Shaping a minibinder for a Methanocella protein

A phenylalanine on a loop marks this site on the target, a Methanocella protein containing a putative pyridoxamine 5'-phosphate oxidase domain. The site also includes a helix where lysines and arginines surround smaller side chains. All structures here are predicted, and every verdict on binding is computed rather than measured.

Target sequence: MRSMIMASKTSKNNPRKKAGDDGVIKLPAMTKKETDALLKSCQVCRMALNDRVCPYLICLDYVYTGGKMYFHFADYGRKMDLIRKDPHVSVELDSYNKSVTEYQNATFMGRLSPVTDASEKKRASAALVKAIRPRTGAKKVAARHGYDKLDESLFASGDSMLMRLDVEEYVALKSPGS

Starting minibinder: NDEKRRKKKKFLEKLLKFYKKEKKLEAELIEVEGELFLVVTDDKGKFLYIFVEDGEVVPFRLD

A model of the two together, with the target as the first chain:
Amino acid sequence: MRSMIMASKTSKNNPRKKAGDDGVIKLPAMTKKETDALLKSCQVCRMALNDRVCPYLICLDYVYTGGKMYFHFADYGRKMDLIRKDPHVSVELDSYNKSVTEYQNATFMGRLSPVTDASEKKRASAALVKAIRPRTGAKKVAARHGYDKLDESLFASGDSMLMRLDVEEYVALKSPGS
Amino acid sequence: NDEKRRKKKKFLEKLLKFYKKEKKLEAELIEVEGELFLVVTDDKGKFLYIFVEDGEVVPFRLD
């Protein structure tokens, strides 16, 4: 994994950069289309939360639908406590081959907000449910047995919060010649 | 593929009627990312999501 710490955020609507003043080659910017494809292809991201001494880094599932990233959190715990104190986060995605000669890396910075609009919640939650169901232990009920067997006891339950990343800026870079 | 999708929709429409008429709950069909879901609103305002995969019904909550 290569560190691209020197990446510039000045590339709004500029998908590619040339060598800088010091002769260091800057990586090409990803196009919007490439960035959307990366967002759709990854299943897991890294999120950095603000904490006093060190950032708190977590790995979590997300879904990218309707042009936005959505997350499912328990309505309690350390992550939620930090978000309530400061909702600003950074979210990182990457993709690379084994030799690290072809790679993409995107970091999105912004604020986490609860999803309160019912239509948005239904659509984002449905997408997320489909994406994470293998890991949640959700149970299937054979459709041929009829729908009167779909009672409350068959459903997973828990208190959670659906949140959206309101992106304020991002940097998306790729390997040269890609 | 169209026949598979038609069967899913027909089944979910039966469930829609069941929840609306028998359970007296709000329910609707939505399509998200190419998948058809039945969304039922329970008596606490929480959503239950139902879709069909491989001939099986998959119920799920996301509170």

The binder's strands lie against the target's helix and loops, including that phenylalanine, Phe155, while its own helix meets target Tyr147 and Leu150. Below, residues numbered up to 63 are the binder's and higher numbers are the target's. Each trial mutates the baseline, the best design so far.

Is Y49F/F60Y expected to keep, gain or lose binding? Tyr49 starts against target Lys122, Ser125 and Ala126, and Phe60 against Val129, Thr136 and Ala138.

It is likely to gain binding, and becomes the baseline. Phe49 trades Lys122 for Val129, while Tyr60 leaves Thr136 and adds Arg133, Lys139 and Lys140. A plain ring may suit the small helix residues, and a hydroxyl the charged edge, but neither mutation can be credited alone.

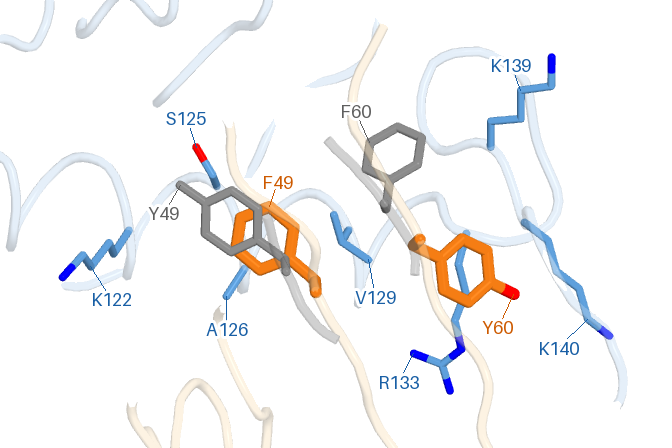
Y49F/F60Y near target Ser125, Val129, Arg133 and Lys140, with old side chains gray, new ones orange and target residues blue. Throughout, dashed lines are the polar contacts of just the one model drawn; the text counts only contacts that most of the models share.

What does E26H/E35D/F49M do to predicted binding? Glu26 grazes target Lys122, Glu35 rests on Lys130, and Phe49 covers Ser125, Ala126 and Val129.

It impairs it severely. The variant cannot be placed reliably, so its contacts are unknown. Flexible methionine may be a poor substitute for a flat ring.

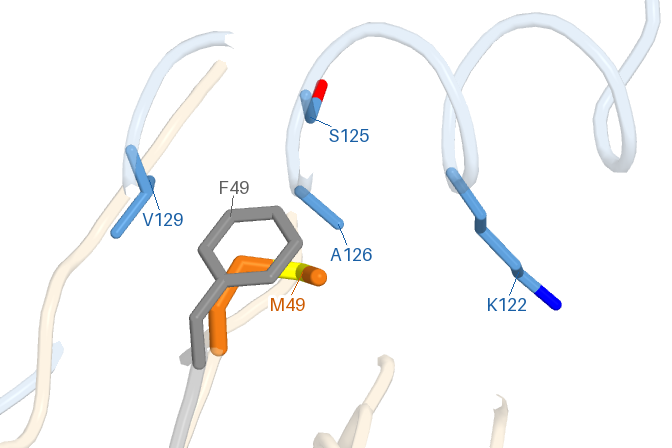
F49M beside target Lys122, Ser125, Ala126 and Val129.

Does V40Q/F49M/Y60D outperform the baseline in modelled binding? Val40 touches target Phe155, Phe49 sits on the helix, and Tyr60 spans Val129, Arg133 and the following loop.

No, it falls far short, with no dependable binding geometry. Removing two rings and making a nonpolar contact polar plausibly costs too much packing.

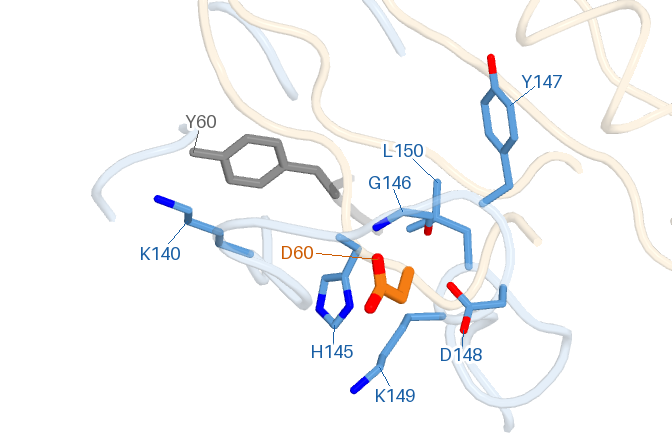
Y60D, with the variant laid onto the earlier design's pose, and target Lys140, Tyr147 and Leu150.

Should F18L/E31T/F49Y be expected to strengthen, preserve or weaken binding? Phe18 leans on target Tyr147, the Glu31 backbone hydrogen-bonds to Arg123, and Phe49 meets Ser125, Ala126 and Val129.

It is likely to weaken it greatly, and the binder's position becomes uncertain. The starting design accommodates Tyr49, so the restored hydroxyl may not be the whole cause.

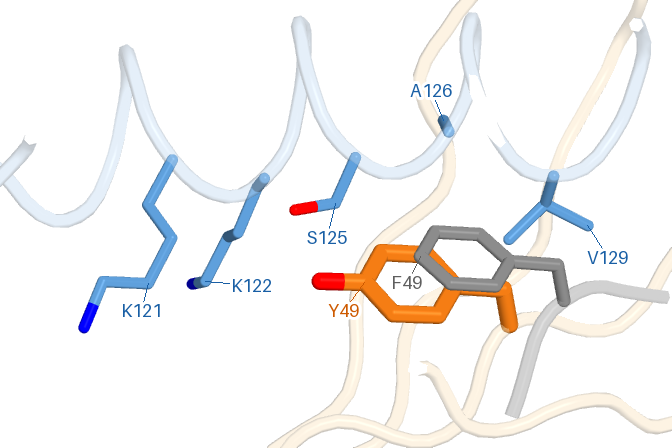
F49Y with target Lys122, Ser125, Ala126 and Val129.

How does E35F/V57A/D63M affect computed binding? Glu35 touches target Lys130, Val57 brushes Ala143 and Leu150, and Asp63 meets Lys139 and shares a backbone hydrogen bond with Gly137.

It impairs it badly, leaving no trustworthy arrangement to inspect. Removing acids from beside target lysines may sacrifice useful attraction.

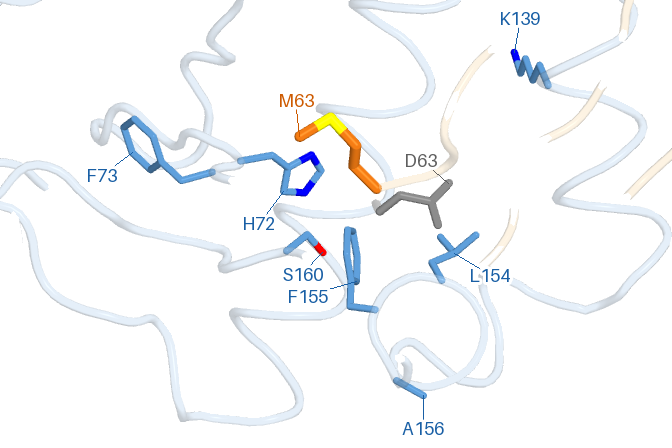
D63M with target His72, Lys139, Phe155 and Ser160.

Is F47E/Y60F/D63N predicted to bind better than the baseline? Phe47 lies along target Lys121 and Lys122, Tyr60 reaches from Val129 to Lys140, and Asp63 meets Gly137 and Lys139.

No, it does far worse, and its placement is unresolved. Glutamate might seem a natural partner for lysines, but a ring against their hydrocarbon stems may be more useful. The accompanying mutations leave that uncertain.

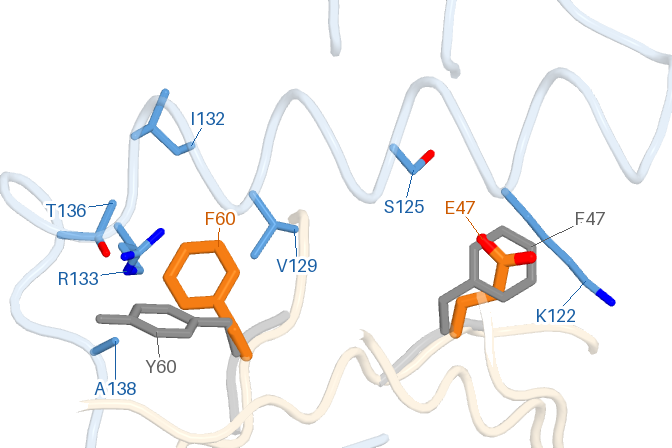
F47E/Y60F with target Lys122, Val129, Arg133 and Ala138.

Would L15Y/E33L/D42A be expected to keep, gain or lose binding? Leu15 touches target Tyr147, Glu33 hydrogen-bonds to Thr65 and meets Lys130, and Asp42 sits against Phe155.

It is likely to lose a great deal. The binder shifts, Leu33 lies on Ala127 and Lys130, and neither Tyr15 nor Ala42 holds a contact. Leu25 and Val40 also leave Phe155, so uncovering that ring may contribute.

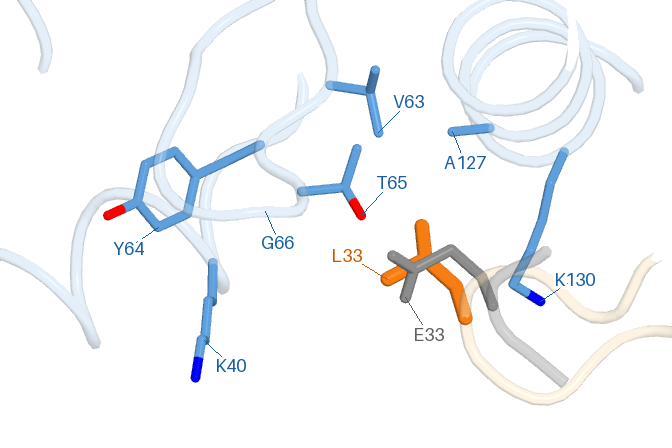
E33L near target Thr65, Ala127 and Lys130.

What about L48I/F49Y/F51Y and predicted binding? Leu48 contacts target Leu154 and Phe155, Phe49 covers the patch around Ala126, and Phe51 rests on Arg133.

The combination impairs it sharply. Tyr49 adds Lys122, and Tyr51 adds Lys130 and a hydrogen bond to Arg133. However, the binder moves, Ile48 keeps only Phe155, and Leu25 and Val40 lose that ring. New polar contacts apparently do not repay the lost packing.

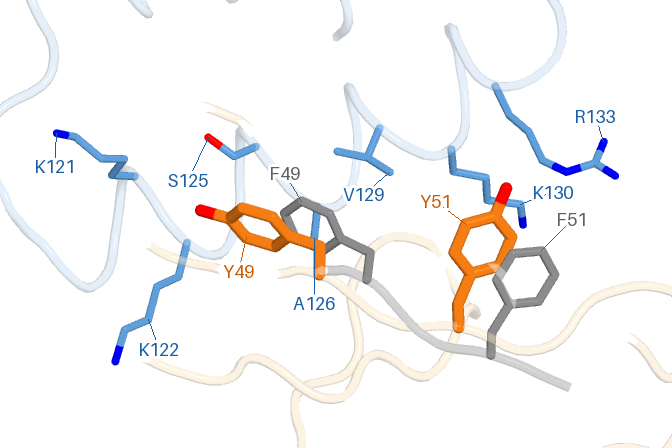
F49Y/F51Y with target Lys122, Val129, Lys130 and Arg133.

Does L15I, which replaces a leucine lying against target Tyr147, beat the baseline in modelled binding?

No, it underperforms. Ile15 still touches Tyr147, so the contacts offer little explanation. Isoleucine branches nearer the backbone, which may suit the binder's helix less well.

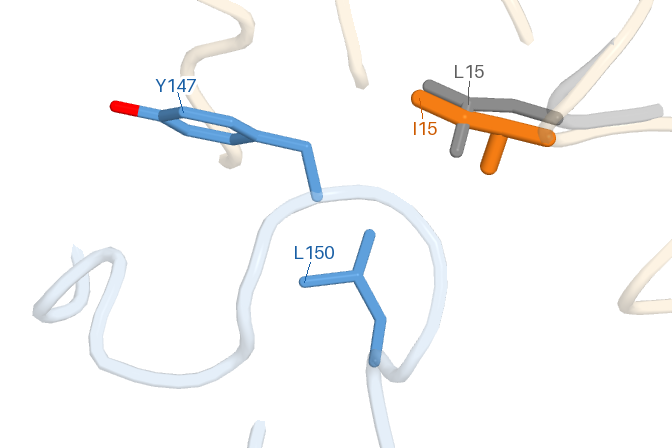
L15I beside target Tyr147 and Leu150.

Is binding expected to rise, hold or fall with K9M/F11E/Y19F? Lys9 and Phe11 have no lasting target contact in the baseline, while Tyr19 touches Leu150 and hydrogen-bonds to its backbone.

It is likely to rise, and all three mutations join the baseline. Glu11 hydrogen-bonds to target Tyr147, Phe19 stays on Leu150 without the hydrogen bond, and Met9 finds no partner. The bond to Tyr147 is a plausible contributor, though it is not tested alone.

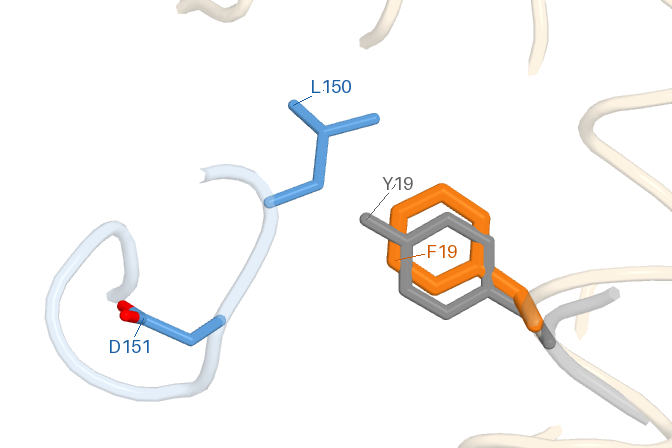
Y19F beside target Leu150 and Asp151.

What does R5I, at a binder helix position with no stable target contact, do to predicted binding?

It improves it, and Ile5 is carried forward. The new residue makes no lasting contact either. Elsewhere, Phe51 gains target Lys130 and Lys46 loses packing against Ala156, but these changes do not clearly explain the gain.

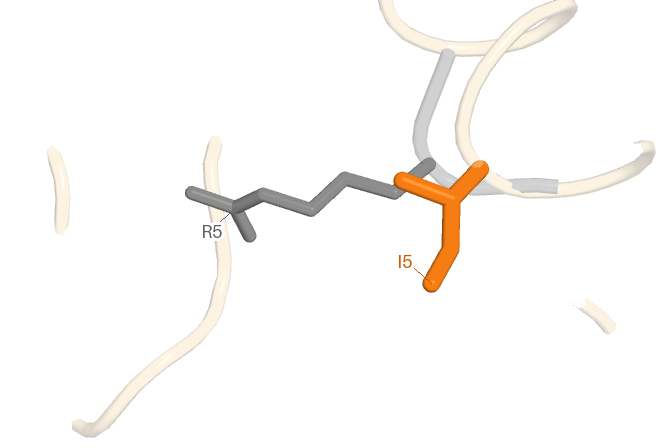
R5I, with no target residue close enough to be drawn.

Does E35Q/V52I/D63N outperform the baseline in computed binding? Glu35 now forms salt bridges with target Lys130 and Arg133, Val52 has no regular partner, and Asp63 skims His72, Ala156 and Ser160.

No, it trails by a wide margin. Gln35 touches Lys130 without the salt bridges, Ile52 remains unengaged, and Asn63 only brushes His72, Ser157 and Gly158. Lost negative charge is a likely part of the cost.

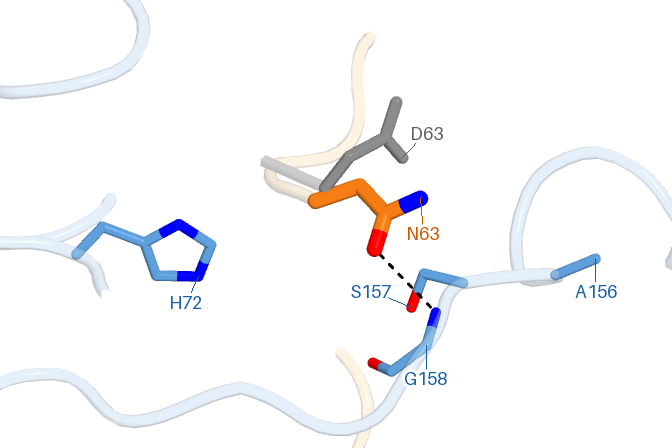
D63N near target His72, Ala156, Ser157 and Gly158.

Is F47L expected to keep, gain or lose binding, given that Phe47 lies across target Lys121, Lys122 and Ser125?

It is likely to lose binding. Leu47 reaches only Lys122, and Ile30 comes away from Arg123 and Ala126. This single mutation suggests that the ring's breadth matters beyond its being nonpolar.

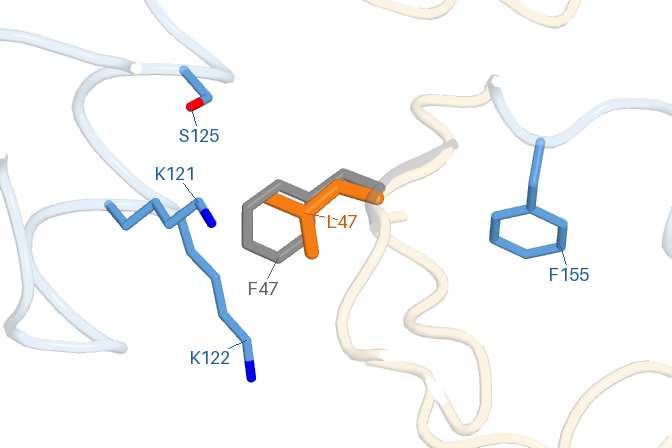
F47L with target Lys121, Lys122, Ser125 and Phe155.

How does E11K/R61P/L62F affect modelled binding? Glu11 hydrogen-bonds to target Tyr147, Arg61 bonds to the Leu154 backbone and touches Phe155 and Ala156, and Leu62 nestles among His72, Ser125, Leu128 and Val129.

It impairs it. Pro61 and Phe62 keep the same packing partners, but Lys11 disengages, and proline has no hydrogen to donate to Leu154. The missing hydrogen bonds may account for the decline.

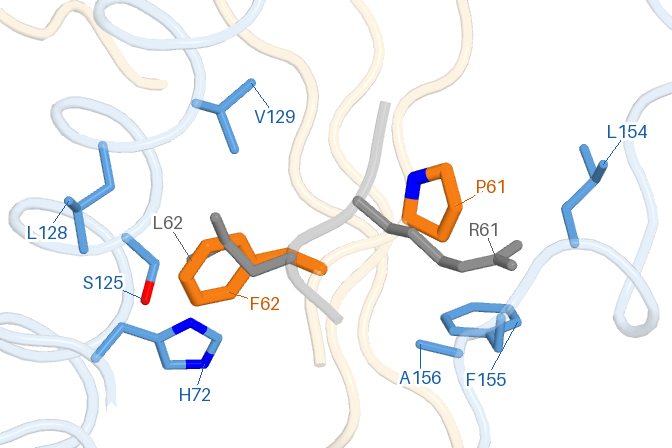
R61P/L62F with target His72, Leu128, Leu154 and Phe155.

Is E11V/F49L/F51Y predicted to outperform the baseline? Glu11 bonds to target Tyr147, Phe49 covers Ser125, Ala126 and Val129, and Phe51 meets Val129, Lys130 and Arg133.

No, it underperforms heavily. Val11 loses Tyr147, Leu49 keeps its neighbours with a smaller side chain, and Tyr51 leaves Lys130, whose salt bridge with Glu35 also disappears. Several losses probably add up.

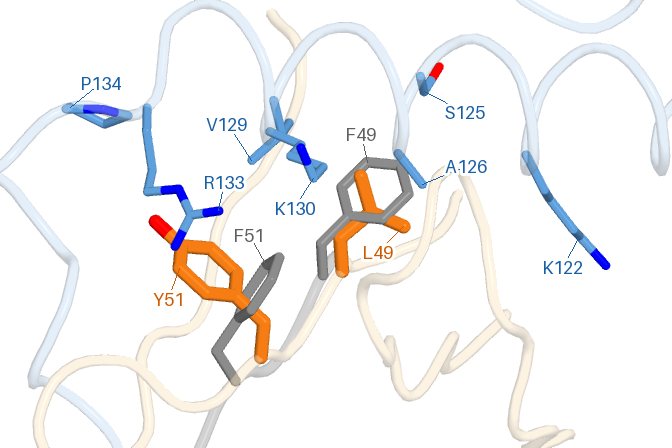
F49L/F51Y with target Ala126, Val129, Lys130 and Arg133.

Should E35Q alone be expected to strengthen, preserve or weaken binding? Glu35 pairs with the charges of target Lys130 and Arg133.

It is likely to weaken it. Gln35 is similar in size and still touches Lys130, but forms no salt bridges, which points to the charge. The drop is smaller than with E35Q/V52I/D63N, suggesting that V52I, D63N or both add harm there.

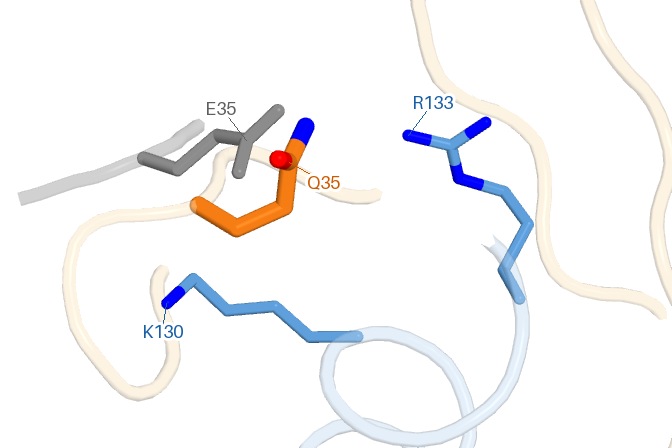
E35Q beside target Lys130 and Arg133.

The best design overall carries R5I/K9M/F11E/Y19F/Y49F/F60Y. Its predicted binding is far better than the starting design's, and its interface is modelled with confidence.

Final sequence: NDEKIRKKMKELEKLLKFFKKEKKLEAELIEVEGELFLVVTDDKGKFLFIFVEDGEVVPYRLD

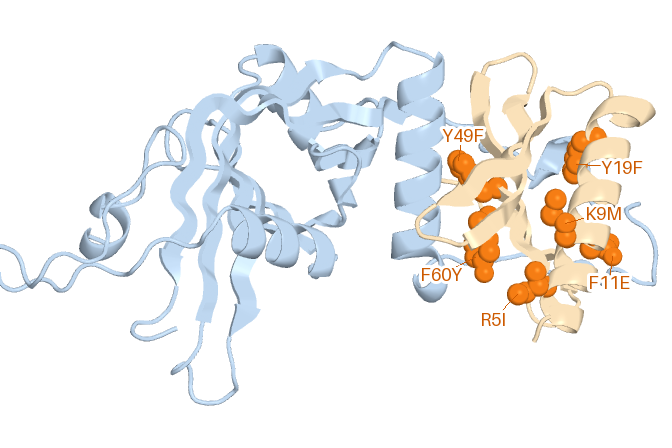
The whole final complex, with the target pale blue, the binder pale orange and side chains that differ from the start as orange spheres.

What does this target want from a binder?

Along the target helix from Lys121 to Arg133, the predictions favor broad rings: phenylalanine at binder positions 47, 49 and 51, and tyrosine at 60. They also favor glutamate at 35, facing Lys130 and Arg133. Single mutations support Phe47 and Glu35, while the other preferences rest on combined changes.

On the binder's helix, they favor Leu15 against target Tyr147 and, less certainly, Glu11 and Phe18 at that same ring and Phe19 on Leu150. Ile5 helps for reasons the contacts do not reveal. In the final model, Leu25, Val40 and Leu48 give target Phe155 nonpolar cover, Val57 pairs its backbone with Val141, and Leu62 sits by His72 and Leu128.

The predictions argue against shrinking Phe47, neutralizing Glu35 or putting isoleucine at 15. More tentatively, they discourage replacing Phe49, adding a hydroxyl at 51, and trading the packing around target Phe155 for polar contacts elsewhere.